Substitutions in a minibinder directed at Deipe_3086

The target was Deipe_3086, a bacterial protein of the UPF0225 family. Its site consisted mostly of loop residues, with a glutamine from a nearby helix, and the binder was a helical minibinder of 94 residues. All structures and effects described here were computed, and none was confirmed by experiment.

Target sequence: MRARRLNGYHKMMPTPDDYPAFKPCRCGSSRSYQACCQPYLQGRLPAPTAEALMRSRYTAYTLKLEGYLLATWHPGTRPERLDLQHDETRWQGLTVKNAEAGRESDARGRVEFVARYVNRGERSTVHEKSNFAKEDGRWFYVDGVMLS

Starting binder sequence: NDKEIKKLFKKYKPPFLALMKKLLKLLEKGFFQKKLKEAKEEKGEEDDEVASIQIIISFLNFAKELPKSDENDEAIFKQFIIFMSLIRERARRQ

Folding the sequences together gives this model.
Amino acid sequence: MRARRLNGYHKMMPTPDDYPAFKPCRCGSSRSYQACCQPYLQGRLPAPTAEALMRSRYTAYTLKLEGYLLATWHPGTRPERLDLQHDETRWQGLTVKNAEAGRESDARGRVEFVARYVNRGERSTVHEKSNFAKEDGRWFYVDGVMLS
Amino acid sequence: NDKEIKKLFKKYKPPFLALMKKLLKLLEKGFFQKKLKEAKEEKGEEDDEVASIQIIISFLNFAKELPKSDENDEAIFKQFIIFMSLIRERARRQ
Repeated sequence: MRARRLNGYHKMMPTPDDYPAFKPCRCGSSRSYQACCQPYLQGRLPAPTAEALMRSRYTAYTLKLEGYLLATWHPGTRPERLDLQHDETRWQGLTVKNAEAGRESDARGRVEFVARYVNRGERSTVHEKSNFAKEDGRWFYVDGVMLS
Repeated sequence: NDKEIKKLFKKYKPPFLALMKKLLKLLEKGFFQKKLKEAKEEKGEEDDEVASIQIIISFLNFAKELPKSDENDEAIFKQFIIFMSLIRERARRQ
């Protein structure tokens, strides 16, 4: 179902520009959004490392950017769709614990992180070791192992 | 829209840049960082005043990161409009 129209405006989906460019990036990198995840979410630049992709995918979750998440999901593991408009998760922060390979020259990478969230008033975490693969010059999220 | 923002920038460029110079000097001297520390100690990390000071510091750091040019000054002005809206909204909550 598409979003309701308001006075002829067609604002149906969140955009990468809904979060101000000057504010700290939601991925917790300490850089501004413009200097961190925004160029990747806008499609202006590909994420250059597995960690950069992981941070940009986290930011996309916080902004409900389904298209970016699906486009950066490996074709072999990509879900058919996400339903973020009905997701009540409020992301509270991200801590990157470790990155194994995943540099610009690598073909594979692994990123361990903890993401904190609140859902229906209850706090919890996602602690995951995520696998990434570079294909045709672009990084993709493949899958992950939950560590909690 | 972008056309309106460009017109406003051309109209207000000198006073805007003068304001930015003063604010960046205060940031350099640690004025906002001191105010942030004091507000956190007095009111707690989740207070609207703490949030407002954090937004101010974030905006000024963004402006400081960009090389000096007319294009970047206009980009900073565009973000200034958004920044002022966010600060005004938080002031209304108090």

In the starting model, I55, F59 and F62 on binder helix 3 and Q79, F83 and L86 on helix 4 lay against target F22. Binder Q79 also rested on target A21 and formed a hydrogen bond to its backbone. Binder S58 met target P24, binder F62 reached target Q34, and binder I82 covered target P20. Each trial made one substitution in the template, meaning the best design up to that point, and was judged against it.

In trial 1, F83->I on helix 4 compromised predicted affinity. The phenylalanine had packed against target F22, whereas the isoleucine variant could not be placed on the target with confidence. Isoleucine is also hydrophobic, but it branches at the beta carbon, next to the backbone, and that shape may have suited this helical position poorly. The template kept F83.

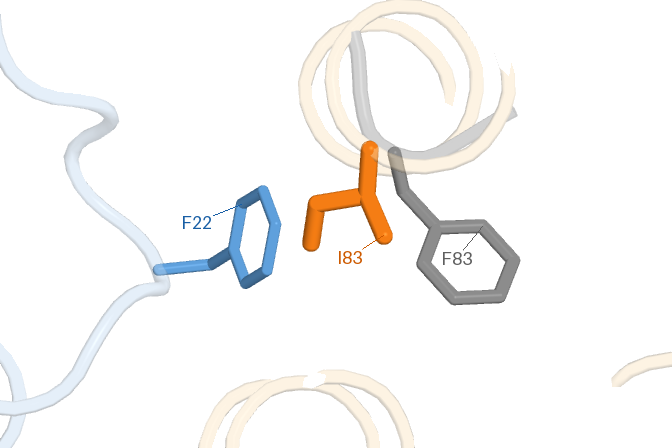
F83->I beside target F22, with the variant laid onto the earlier design's pose, the old side chain in gray, the new one in orange and the target residue in blue. Dashes in these pictures mark polar contacts in a single prediction; the text counts only contacts that most of the models share.

Trial 2 applied I82->Q, also on helix 4, and yielded a binder predicted to be looser. I82 had rested on target P20, and no reliable binding arrangement emerged with glutamine. A proline ring offers a nonpolar surface, which a polar amide probably matched less well than isoleucine did. The substitution was not kept.

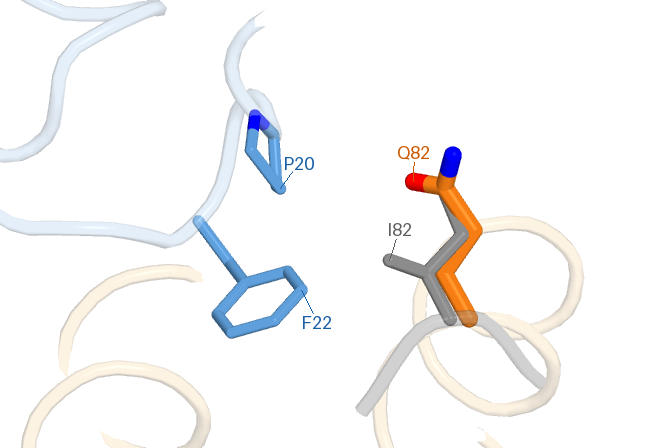
I82->Q, shown with target P20 and F22.

With E65->I on helix 3 in trial 3, modelled binding dropped. The glutamate had only grazed target S32 and A35, and the position of the variant on the target was uncertain. Such faint contacts did not explain the loss, although a charged side chain may have been better suited to the edge of the interface. E65 was retained.

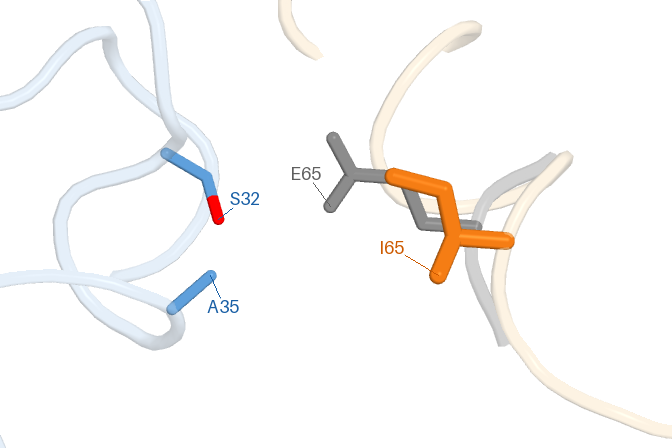
E65->I near target S32 and A35, with the variant laid onto the earlier design's pose.

Swapped into the template in trial 4, K35->L on helix 2 impaired predicted binding and was set aside. The lysine had made no steady contact with the target, yet the variant gave no dependable model of the complex, so the contacts offered no explanation. The starting design may have been easy to unsettle in general, which argued for caution in assigning its other losses to specific interactions.

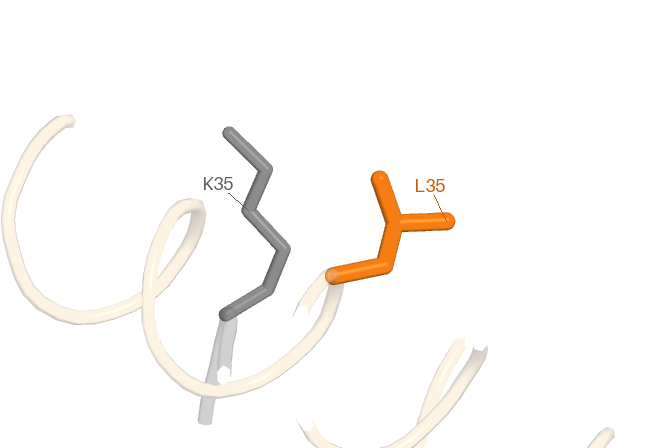
K35->L on the binder, with no target residue close enough to be drawn.

When F62->S was made on helix 3 in trial 5, computed binding went down. The aromatic ring had spanned target F22 and Q34, and with serine the binder had no well-defined placement. A small hydroxyl side chain cannot cover the same surface, so lost packing was a likely cause. F62 stayed in the template.

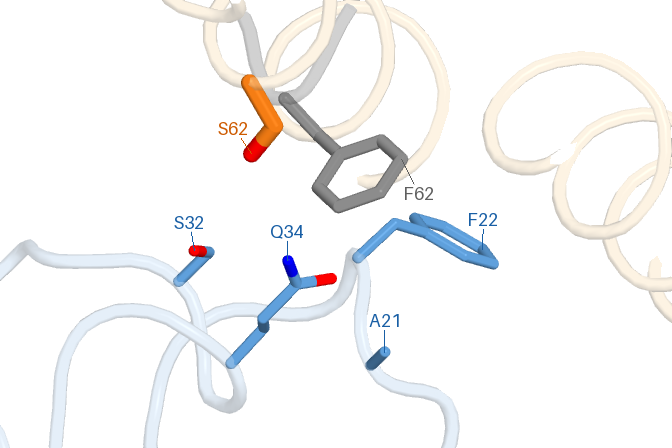
F62->S with target A21, F22, S32 and Q34, the variant laid onto the earlier design's pose.

Predicted affinity for Q79->T, on helix 4 in trial 6, was reduced. The glutamine had packed against target A21 and F22 while hydrogen bonding to the A21 backbone, and the threonine variant could not be positioned reliably. Threonine can also form hydrogen bonds, but it is shorter and probably could not reach the target's main chain. The starting design remained the template.

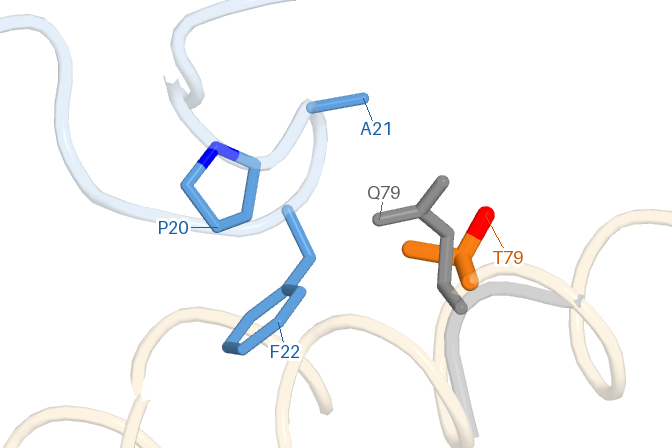
Q79->T with target P20, A21 and F22, the variant laid onto the earlier design's pose.

In trial 7, F83->L on helix 4 yielded a binder predicted to be tighter. Leucine lay against target F22 just as phenylalanine had, so the gain involved no new partner. Read alongside the isoleucine result, it suggested that shape mattered here: leucine is smaller than phenylalanine, branches farther from the backbone than isoleucine and is well suited to a helix. L83 was carried forward into the new template.

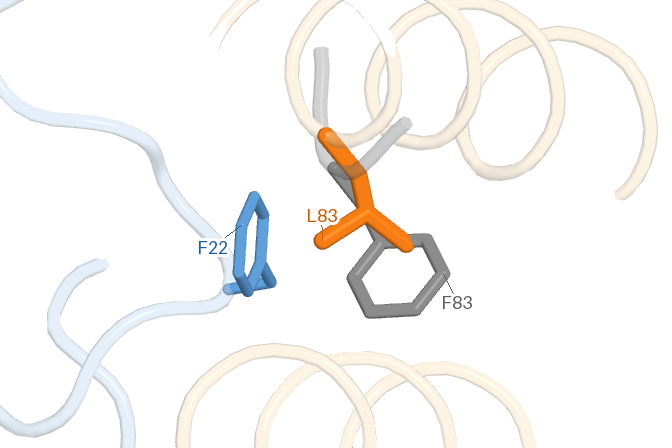
F83->L, shown with target F22.

Given F59->I on helix 3 in trial 8, modelled binding dropped sharply. F59 had formed part of the hydrophobic surface around target F22, and no trustworthy complex was obtained with isoleucine. Hydrophobic character alone was apparently insufficient, perhaps because the shorter, branched side chain lacked the reach and flat face of the ring. The template kept F59.

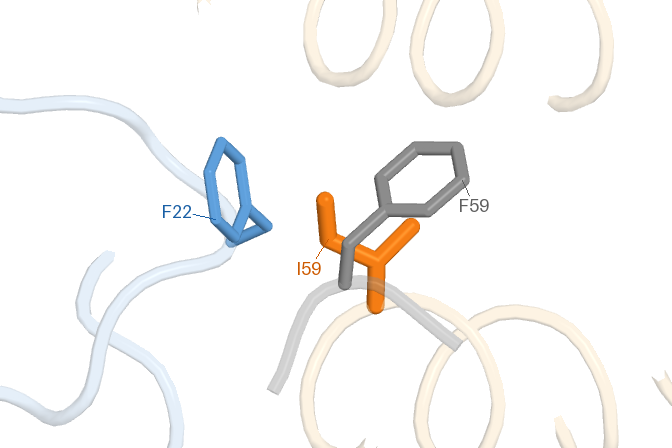
F59->I beside target F22, with the variant laid onto the earlier design's pose.

Introduced on helix 3 in trial 9, I55->D greatly boosted predicted binding. In the template, I55 had only brushed target F22 and K23. The aspartate packed against F22 and formed a salt bridge with K23, so a little-used hydrophobic group gave way to a charge that complemented the target's lysine.

Other contacts appeared with it. Binder S58 now met target F22, and binder Q79 gained a hydrogen bond to the F22 backbone. Binder R90 also came close to target K23, a pairing of positive charges that would normally be unfavorable. The salt bridge plausibly helped seat the target loop, although its contribution could not be separated from these accompanying changes. D55 joined L83 in the template.

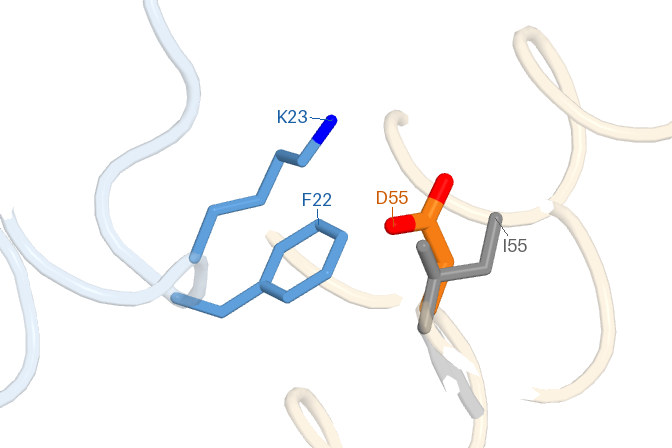
I55->D, shown with target F22 and K23.

When F59->D was made on helix 3 in trial 10, computed binding went down steeply. The ring that had lain against target F22 was removed, and the placement of the binder again became uncertain. Unlike position 55, this position probably put the carboxylate against a largely nonpolar surface. Since isoleucine had also fared far worse, the simplest reading was that the large aromatic side chain itself mattered. F59 was retained.

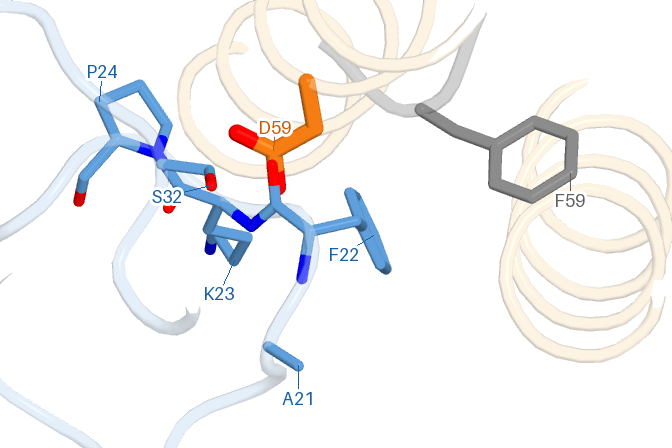
F59->D with target A21, F22, K23, P24 and S32, the variant laid onto the earlier design's pose.

In trial 11, predicted affinity for K6->E on helix 1 was essentially unaltered. Neither the lysine nor the glutamate made a lasting contact with the target, consistent with a charge reversal too far from the site to matter. The substitution was not carried forward.

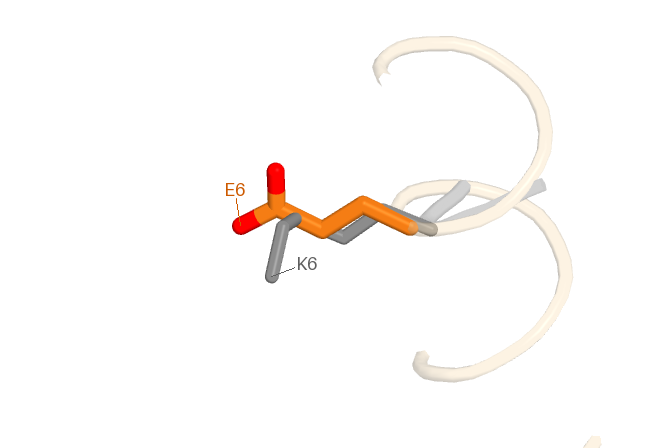
K6->E on the binder, with no target residue near enough to be shown.

Trial 12 applied A75->L on helix 4 and yielded a tighter binder in the prediction. The alanine had no stable contact with the target, while the longer leucine just reached target Q34. So light a touch explained the gain only in part. Leucine may have extended the edge of the interface or improved packing within the binder. L75 entered the template alongside D55 and L83.

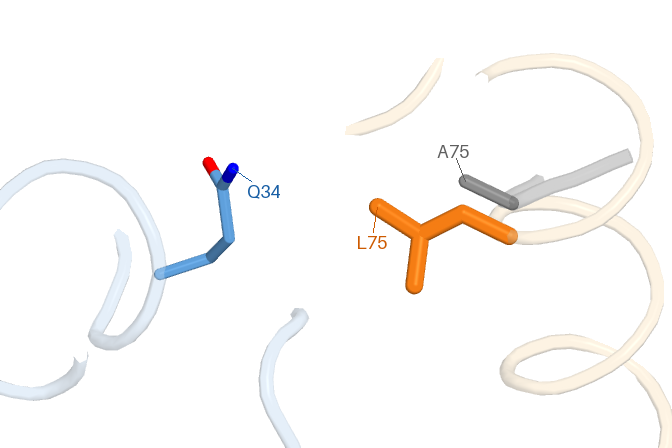
A75->L, shown with target Q34.

With I82->Q on helix 4, repeated in trial 13 on the updated template, modelled binding fell. This time the variant could be placed, and glutamine rested on target P20 as isoleucine had. Keeping the contact was therefore not enough, and the losses in both backgrounds supported the inference that the proline was better matched by a nonpolar side chain. I82 was kept.

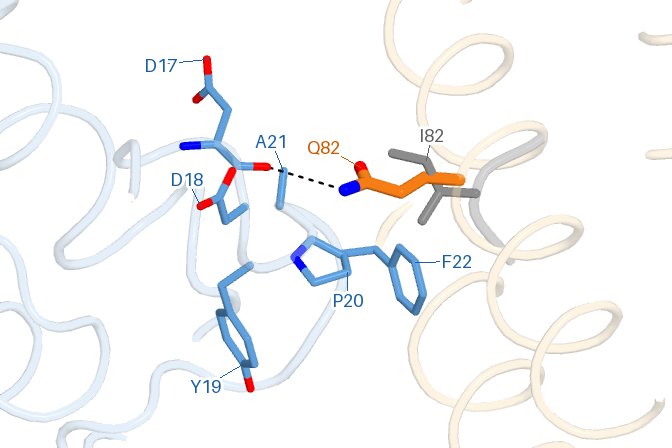
I82->Q, shown with target D17, D18, Y19, P20, A21 and F22.

Swapped into the template in trial 14, L83->M on helix 4 did not appreciably alter predicted binding. Methionine preserved the contact that leucine had made with target F22. It is similar in volume and likewise unbranched at the beta carbon, so it probably filled the same space. With no clear advantage to the change, the template kept L83.

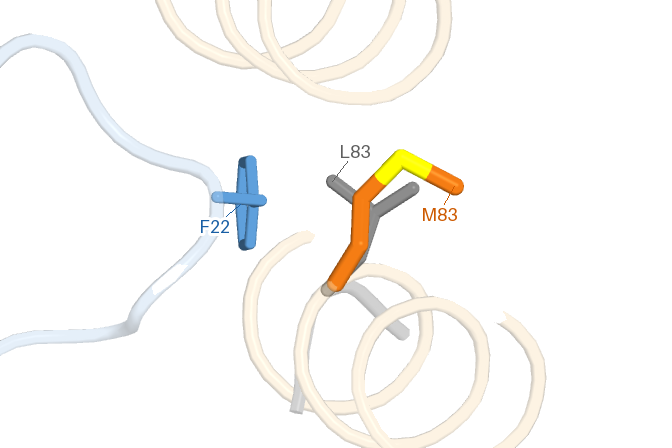
L83->M, shown with target F22.

When L83->W was made in trial 15, computed binding went down by a large margin. Where leucine had met target F22, tryptophan touched both P20 and F22, and the binder shifted on the target. Binder L86 gained contacts with target Y19 and P20. However, binder D55 lost its packing against target F22, binder F62 lost a contact it had made with target A21, and binder Q79 lost its hydrogen bond to the F22 backbone. The indole ring was probably too bulky for the space, and the new contacts apparently did not make up for those displaced. L83 was retained.

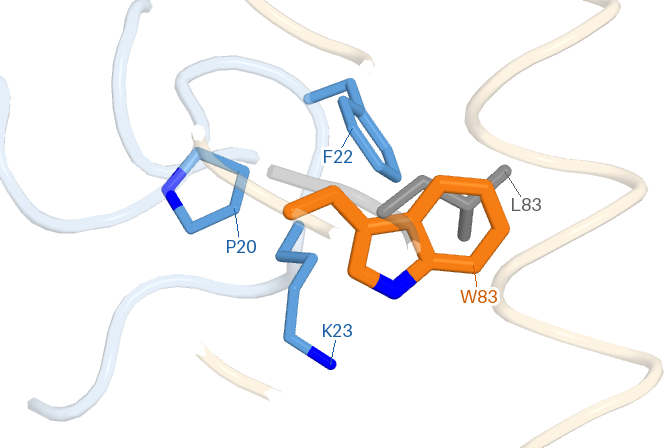
L83->W with target P20, F22 and K23, the old binder laid onto the new pose.

The best design overall was the template from trial 12, which carried I55->D, A75->L and F83->L. It was predicted to bind far better than the starting design, and its interface was modelled with confidence.

Final binder sequence: NDKEIKKLFKKYKPPFLALMKKLLKLLEKGFFQKKLKEAKEEKGEEDDEVASIQDIISFLNFAKELPKSDENDELIFKQFIILMSLIRERARRQ

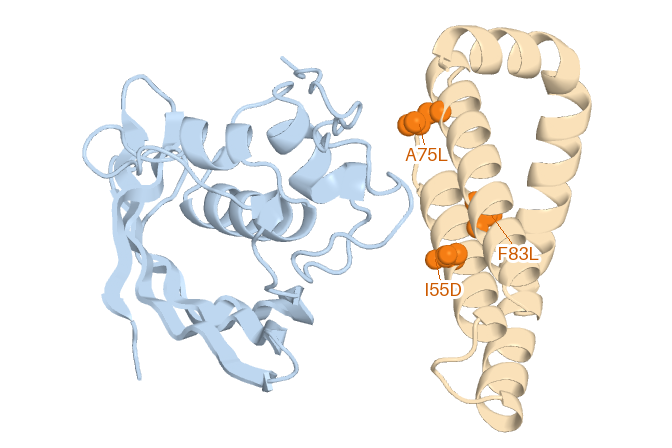
The whole final complex, with the target in pale blue, the binder in pale orange and the side chains that differ from the start as orange spheres.

Taken together, the predictions favored a binder that surrounded target F22 with side chains from helices 3 and 4. Phenylalanine was preferred at binder positions 59 and 62, with the stronger evidence at 59, and position 83 was best served by a medium-sized hydrophobic residue such as leucine or methionine. Binder S58 and L86 also lined this surface but were not varied. Around it, the predictions favored aspartate at 55 to pair with target K23, glutamine at 79 to reach the backbone of target A21 and F22, nonpolar isoleucine at 82 over target P20, and leucine rather than alanine at 75, near target Q34.

The choices to avoid, according to the same predictions, were aromatic or beta-branched residues at binder position 83, loss of the ring at 59 or 62, a shorter side chain at 79 and a polar one at 82. Hydrophobic replacements for binder K35 and E65 were also disfavored in the starting design, for reasons the contacts left unclear. Binder R90 remained close to the like charge of target K23, and the effect of relieving that pairing was not tested.